Design review of a nanobody against an ABM domain-containing protein from Entotheonella

The target is an ABM domain-containing protein from Entotheonella, and the sequence shown may be only one domain of it.
Target sequence: MAVRIIVTMDAVPGKRDALAEAFNAICPEVEQEPGCQQYEMHQSLAHPNRLVLLEKWDDEASLKVHQERMSERRANGFNADDYRAERWVERFVD
The binder is a nanobody, numbered sequentially along the chain shown. Starting sequence: QVQLQESGGGLVQAGGSLRLSCAASGNTSRLYVMGWYRQAPGKEREFVAAIFRSGITNYADSVKGRFTISRDNAKNTVYLQMNSLKPEDTAVYYCASNYGFYWGQGTQVTVSS
The structures and the binding outcomes described here are all computational predictions; none of them comes from an assay.

The first round made three mutations in the starting design: arginine 30 to serine in CDR1, and serine 54 to leucine and isoleucine 56 to leucine in CDR2. When they were introduced into the parent, predicted binding to the target weakened, so the parent stayed as it was. In the parent, the binder's Arg30 lay against the target's Pro28, Ile56 against Ala18, and Ser54 made slight contact with Glu21. The variant's modelled pose was too uncertain to show what replaced these contacts. Serine is much shorter than arginine, so cover over Pro28 was probably lost, but three mutations came together and none can be singled out.

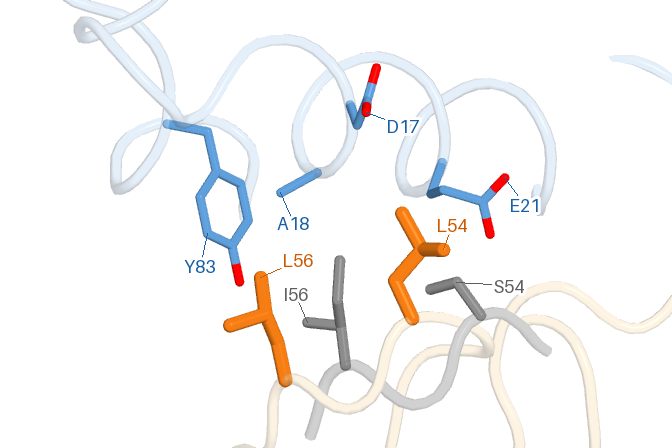
Close-up of isoleucine 56 to leucine and serine 54 to leucine, with the old side chains in gray, the new ones in orange and the target's Asp17, Ala18, Glu21 and Tyr83 in blue. Here and below, any dashes link polar atoms that lie close in one sampled model; the discussion ignores those that don't recur across predictions.

The second round paired arginine 30 to glycine in CDR1 with tyrosine 99 to serine in CDR3. This variant is likely to bind the target less avidly than the parent, which was kept. Tyr99 had packed against the target's Ala25, Ile26, Asn76, Gly77 and Phe78, and its backbone hydrogen-bonded to Asn76. No reliable contacts could be read for the variant. Serine has no aromatic ring to cover that largely nonpolar patch, which may account for much of the loss, although the change at Arg30 is mixed in with it.

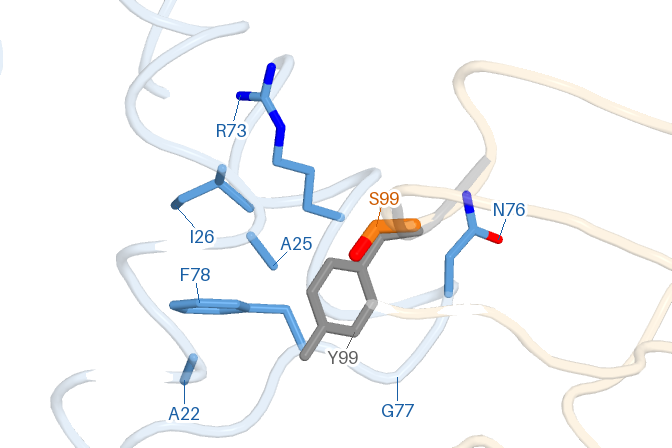
Close-up of tyrosine 99 to serine, laid onto the earlier design's pose, with the target's Ala22, Ala25, Ile26, Arg73, Asn76, Gly77 and Phe78.

The third round combined valine 33 to phenylalanine in CDR1 with asparagine 98 to histidine in CDR3. Once both were made, the predicted interaction with the target was undermined, and neither was carried forward. In the parent, both residues made only light contact with the target's Ala25. Where the new side chains would settle was not predicted with confidence. Both are larger than the ones they replaced, so crowding near Ala25 is a plausible reason, but the two effects cannot be separated.

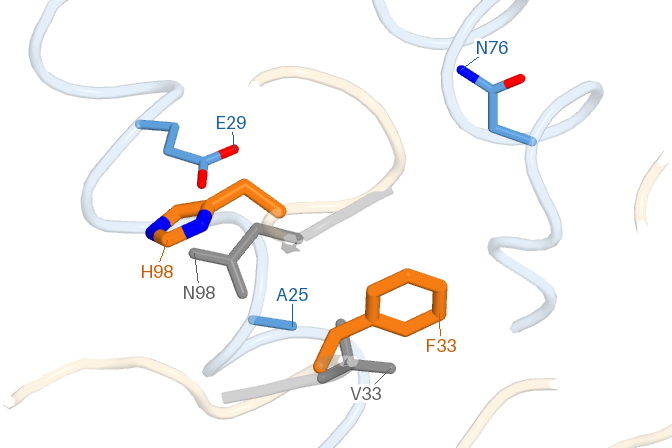
Close-up of asparagine 98 to histidine and valine 33 to phenylalanine, laid onto the earlier design's pose, with the target's Ala25, Glu29 and Asn76.

The fourth round made a single mutation, asparagine 98 to glutamine. Predicted binding to the target after this change: reduced, tentatively. The parent was retained. Asn98 had touched the target's Ala25 only lightly, and the variant gave no dependable contact to compare with it. Glutamine carries the same amide group on a longer side chain, so the extra length, rather than any change in polarity, is the likelier problem.

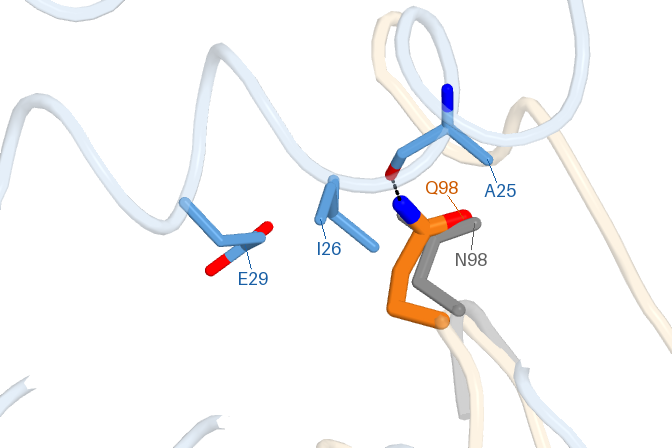
Close-up of asparagine 98 to glutamine, with the target's Ala25, Ile26 and Glu29.

The fifth round changed serine 54 to arginine in CDR2. When this mutation was introduced into the parent, predicted binding weakened, and serine was kept. Ser54 had made slight contact with the target's Glu21. A positively charged arginine might be expected to suit that acidic residue, yet the model placed it without confidence and the ranking fell. Arginine is far bulkier than serine, and its size may have cost more than its charge could return.

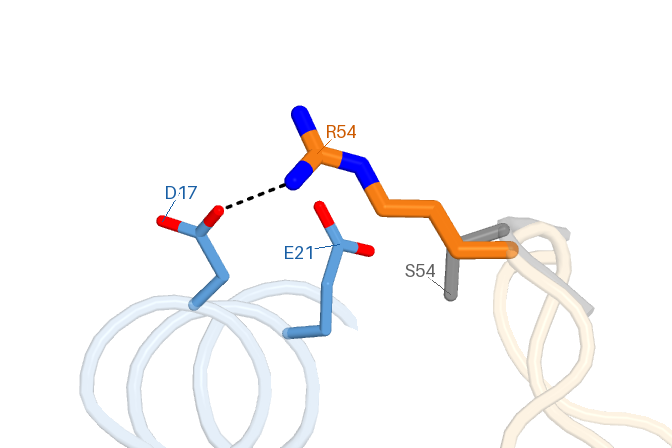
Close-up of serine 54 to arginine, with the target's Asp17 and Glu21.

The sixth round brought together phenylalanine 52 to histidine and serine 54 to tyrosine in CDR2, and asparagine 98 to tyrosine in CDR3. The triple variant is likely to bind the target less avidly than the parent, which went forward unchanged. Phe52 had packed against the target's Glu21 and Ala22, while Ser54 and Asn98 lightly touched Glu21 and Ala25. No trustworthy replacement contacts emerged. Histidine is more polar than phenylalanine and so perhaps a poorer partner for Ala22, but the shares of the three mutations remain unknown.

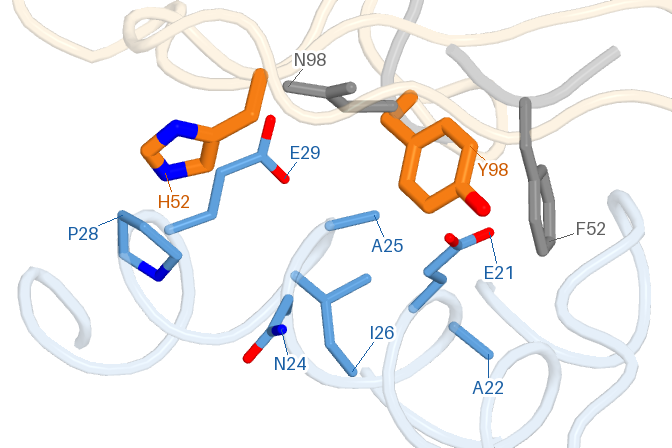
Close-up of asparagine 98 to tyrosine and phenylalanine 52 to histidine, with the target's Glu21, Ala22, Asn24, Ala25, Ile26, Pro28 and Glu29.

The seventh round changed tyrosine 99 to isoleucine, alone. Once this was made, the predicted interaction with the target was undermined, and the tyrosine stayed. It had spanned the target's Ala25, Ile26, Asn76, Gly77 and Phe78, with a backbone hydrogen bond to Asn76; the isoleucine variant had no confidently modelled contacts. Isoleucine is hydrophobic but not aromatic, which suggests that greasiness alone does not replace the tyrosine ring here.

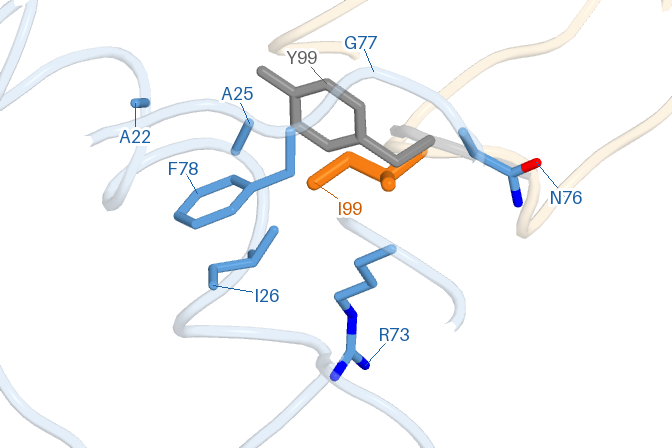
Close-up of tyrosine 99 to isoleucine, laid onto the earlier design's pose, with the target's Ala22, Ala25, Ile26, Arg73, Asn76, Gly77 and Phe78.

The eighth round joined tyrosine 32 to serine in CDR1 with glycine 100 to isoleucine and phenylalanine 101 to leucine in CDR3. Predicted binding to the target after these mutations: reduced, tentatively. None was kept. Tyr32 had packed on the target's Asn24 and Ala25, Phe101 on Glu29, and Gly100 had only grazed Asn76. The variant's own contacts were left unresolved. Serine offers much less surface than tyrosine, a possible reason for the loss, though the CDR3 changes may have contributed as much.

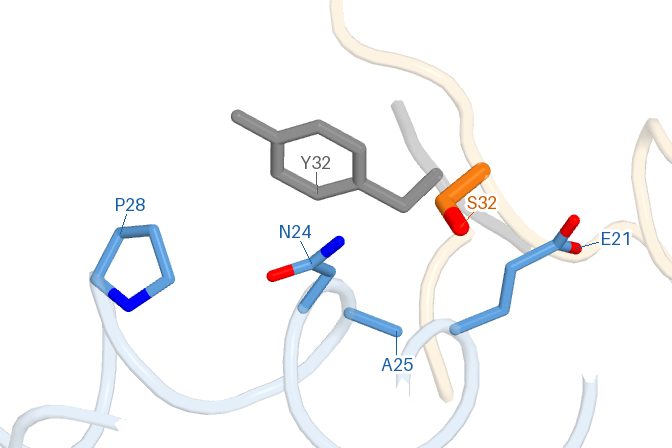
Close-up of tyrosine 32 to serine, with the target's Glu21, Asn24, Ala25 and Pro28.

The ninth round made phenylalanine 52 to lysine and serine 54 to asparagine in CDR2, together with asparagine 98 to lysine in CDR3. When all three were introduced into the parent, predicted binding weakened, and the parent stood. Phe52's packing on the target's Glu21 and Ala22 was the main contact at stake, with lighter touches from Ser54 to Glu21 and Asn98 to Ala25. The new arrangement could not be modelled confidently. Lysine's charge could in principle suit Glu21 but not the nonpolar Ala22; the combination hides which mutation mattered.

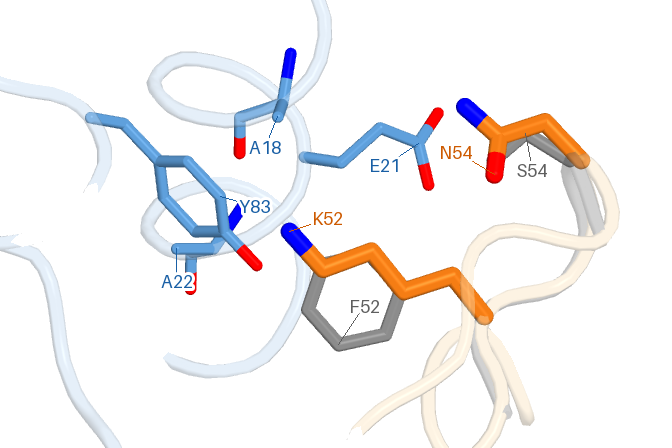
Close-up of phenylalanine 52 to lysine and serine 54 to asparagine, laid onto the earlier design's pose, with the target's Ala18, Glu21, Ala22 and Tyr83.

The tenth round changed tyrosine 99 to threonine. This variant is likely to bind the target less avidly than the parent, so tyrosine was retained. The contacts at risk were again those with the target's Ala25, Ile26, Asn76, Gly77 and Phe78, and nothing reliable was seen in their place. Threonine keeps a hydroxyl but loses the ring, so the hydroxyl by itself is probably not what makes tyrosine useful.

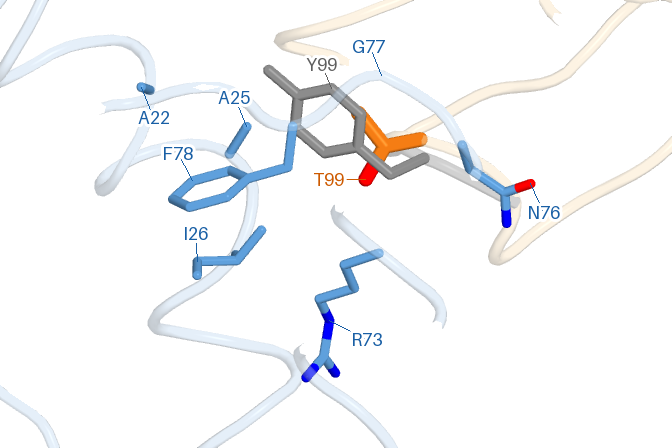
Close-up of tyrosine 99 to threonine, laid onto the earlier design's pose, with the target's Ala22, Ala25, Ile26, Arg73, Asn76, Gly77 and Phe78.

The eleventh round combined arginine 53 to leucine in CDR2 with asparagine 98 to glycine and tyrosine 99 to alanine in CDR3. Once these were made, the predicted interaction with the target was undermined, and the parent remained in place. Arg53 had brushed the target's Glu21 and Asn98 had brushed Ala25, while Tyr99 had made the broad contact with Ala25, Ile26 and Asn76 to Phe78. The variant's pose was too doubtful to read. Alanine's small side chain cannot cover what tyrosine did, a likely but not isolated cause.

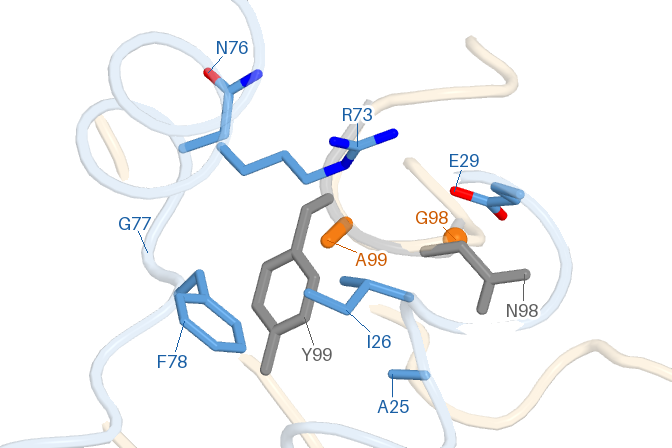
Close-up of tyrosine 99 to alanine and asparagine 98 to glycine, laid onto the earlier design's pose, with the target's Ala25, Ile26, Glu29, Arg73, Asn76, Gly77 and Phe78.

The twelfth round changed tyrosine 32 to isoleucine in CDR1. Predicted binding to the target after this mutation: improved, tentatively. The variant became the new parent. Tyr32 had packed on the target's Asn24 and Ala25; Ile32 packed on Glu21 and Ala25 instead, and the binder's Asn58 gained a hydrogen bond to Tyr83. A nonpolar isoleucine plausibly suits Ala25, but the contacts do not show whether that or the new hydrogen bond accounts for the gain.

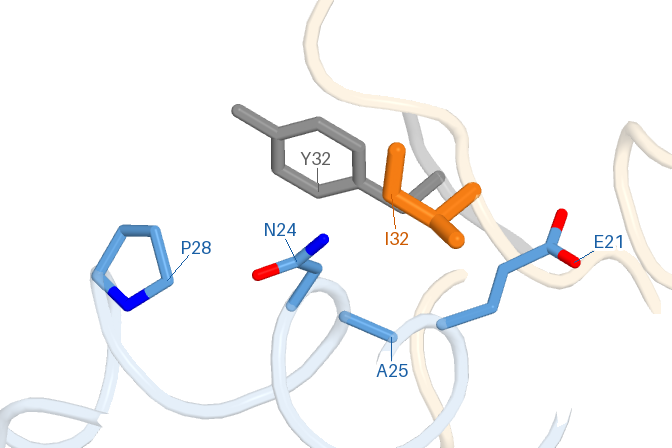
Close-up of tyrosine 32 to isoleucine, with the target's Glu21, Asn24, Ala25 and Pro28.

The thirteenth round made tyrosine 99 to threonine again, now alongside Ile32. When it was introduced into this parent, predicted binding weakened greatly, and Tyr99 was kept. The tyrosine still packed on the target's Ala25, Ile26, Asn76, Gly77 and Phe78 and still made its backbone hydrogen bond to Asn76, whereas threonine's contacts could not be placed with confidence. The loss of the aromatic ring again looks the likeliest reason, and changing CDR1 had not removed the need for it.

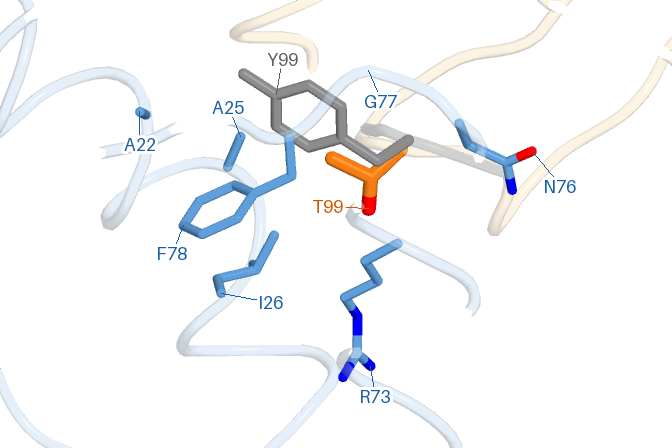
Close-up of tyrosine 99 to threonine, laid onto the earlier design's pose, with the target's Ala22, Ala25, Ile26, Arg73, Asn76, Gly77 and Phe78.

The fourteenth round made leucine 31 to isoleucine and isoleucine 32 back to tyrosine in CDR1, with phenylalanine 52 to leucine in CDR2. This variant is likely to bind the target far more avidly than its parent, and all three mutations were carried forward. Tyr32 now packed on the target's Glu21, Asn24 and Ala25. Phe52 had lain against Glu21, Ala22 and Tyr83; Leu52 packed on Ala18 and Tyr83. Residue 31 had no steady contact before or after. Elsewhere, the binder's Phe47 gained packing on Asn76, Arg53 on Glu21 and Ile56 on Tyr83, while Asn58 lost its hydrogen bond to Tyr83 and Tyr99 lost its packing and backbone hydrogen bond to Asn76. The smaller, nonpolar leucine may fit better beside Ala18, but the gain belongs to the set.

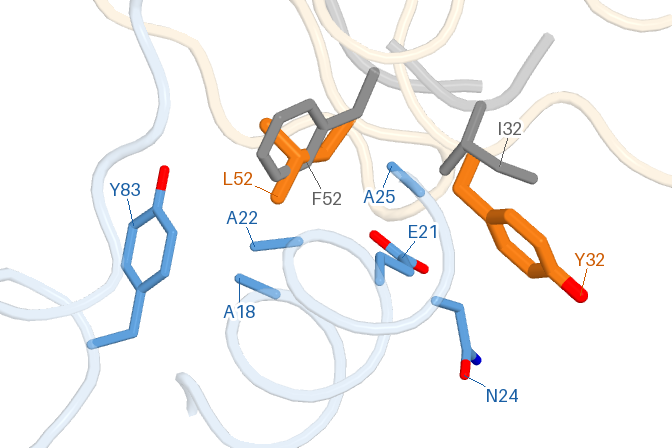
Close-up of phenylalanine 52 to leucine and isoleucine 32 to tyrosine, with the target's Ala18, Glu21, Ala22, Asn24, Ala25 and Tyr83.

The fifteenth round returned isoleucine 31 to leucine in CDR1 and changed isoleucine 56 to glycine in CDR2. Once both were made, the predicted interaction with the target was strengthened, and both entered the new parent. Ile56 had packed on the target's Lys15 and Tyr83; Gly56 only skimmed Tyr83, and Arg53 no longer packed on Glu21. Residue 31 still had no steady contact. Fewer contacts do not explain a better prediction. Relief of crowding by the smaller glycine is possible, but leucine 31 changed at the same time.

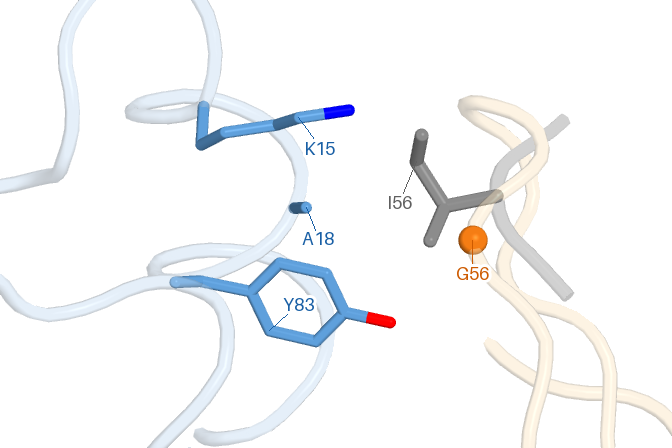
Close-up of isoleucine 56 to glycine, with the target's Lys15, Ala18 and Tyr83.

The sixteenth round combined valine 33 to phenylalanine in CDR1 with threonine 57 to alanine in CDR2. Predicted binding to the target after these mutations: greatly reduced, tentatively. The parent was left unchanged. Val33 had packed on the target's Ala25, and Thr57 had lightly touched Tyr83; neither replacement had a dependable modelled contact. Phenylalanine is much larger than valine and may crowd the surface at Ala25, though the loss of threonine's hydroxyl cannot be excluded.

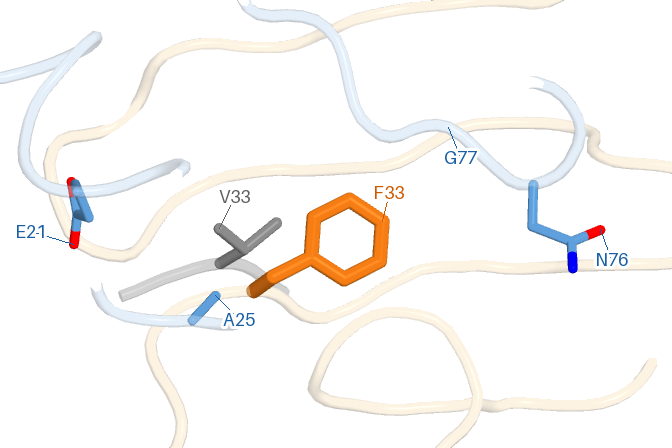
Close-up of valine 33 to phenylalanine, with the target's Glu21, Ala25, Asn76 and Gly77.

The best design overall was the parent that came out of the fifteenth round. It differs from the start only by phenylalanine 52 to leucine and isoleucine 56 to glycine, and it is predicted to bind far better, through an interface modelled with moderate confidence.
Final sequence: QVQLQESGGGLVQAGGSLRLSCAASGNTSRLYVMGWYRQAPGKEREFVAAILRSGGTNYADSVKGRFTISRDNAKNTVYLQMNSLKPEDTAVYYCASNYGFYWGQGTQVTVSS

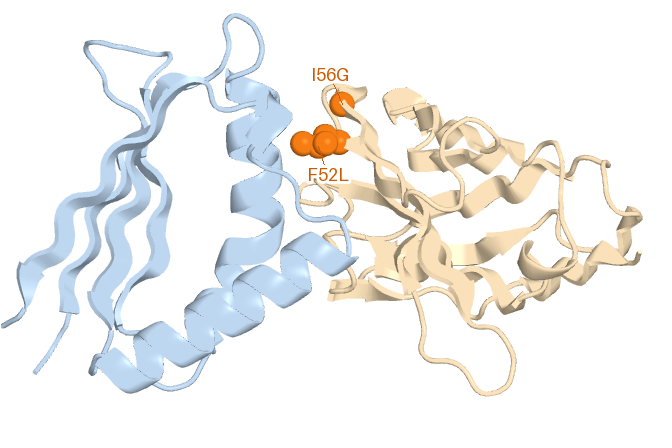
The whole final complex, with the target in pale blue, the binder in pale orange, and the side chains that differ from the start, Leu52 and Gly56, as orange spheres.

The predictions favor a binder that covers the target's helical residues Ala18, Glu21, Ala22 and Ala25 and reaches across to Asn76, Gly77 and Phe78. Position 99 is the clearest requirement: it needs an aromatic tyrosine, since isoleucine and threonine each lowered the ranking alone, and serine and alanine did so in combinations. Position 52 appears to want a medium-sized nonpolar side chain. Leucine there packs on Ala18, Glu21, Ala22 and Tyr83, while histidine and lysine came with losses, although every change at 52 had partners.

Small residues are favored around these anchors. Ser54 hydrogen-bonds to Glu21 through both side chain and backbone in the final model, and every larger replacement came with a loss, arginine even on its own. Asn98 is best left alone, as even glutamine was unfavorable. Val33 suits Ala25, and phenylalanine there should be avoided, with the caution that it always had a partner. Glycine at 56 is promising but not isolated. Position 32 is more tolerant: isoleucine helped beside Phe52, and tyrosine returned in the much stronger set with Leu52, so the better choice may depend on its neighbors. In the framework, Tyr37 hydrogen-bonds through its side chain to the backbone of Asn76, and Phe47 packs on Asn76 and Gly77; neither was varied, so both are sensible to keep. The roles of Arg30, Arg53, Thr57, Gly100 and Phe101 remain open, because each changed only in company.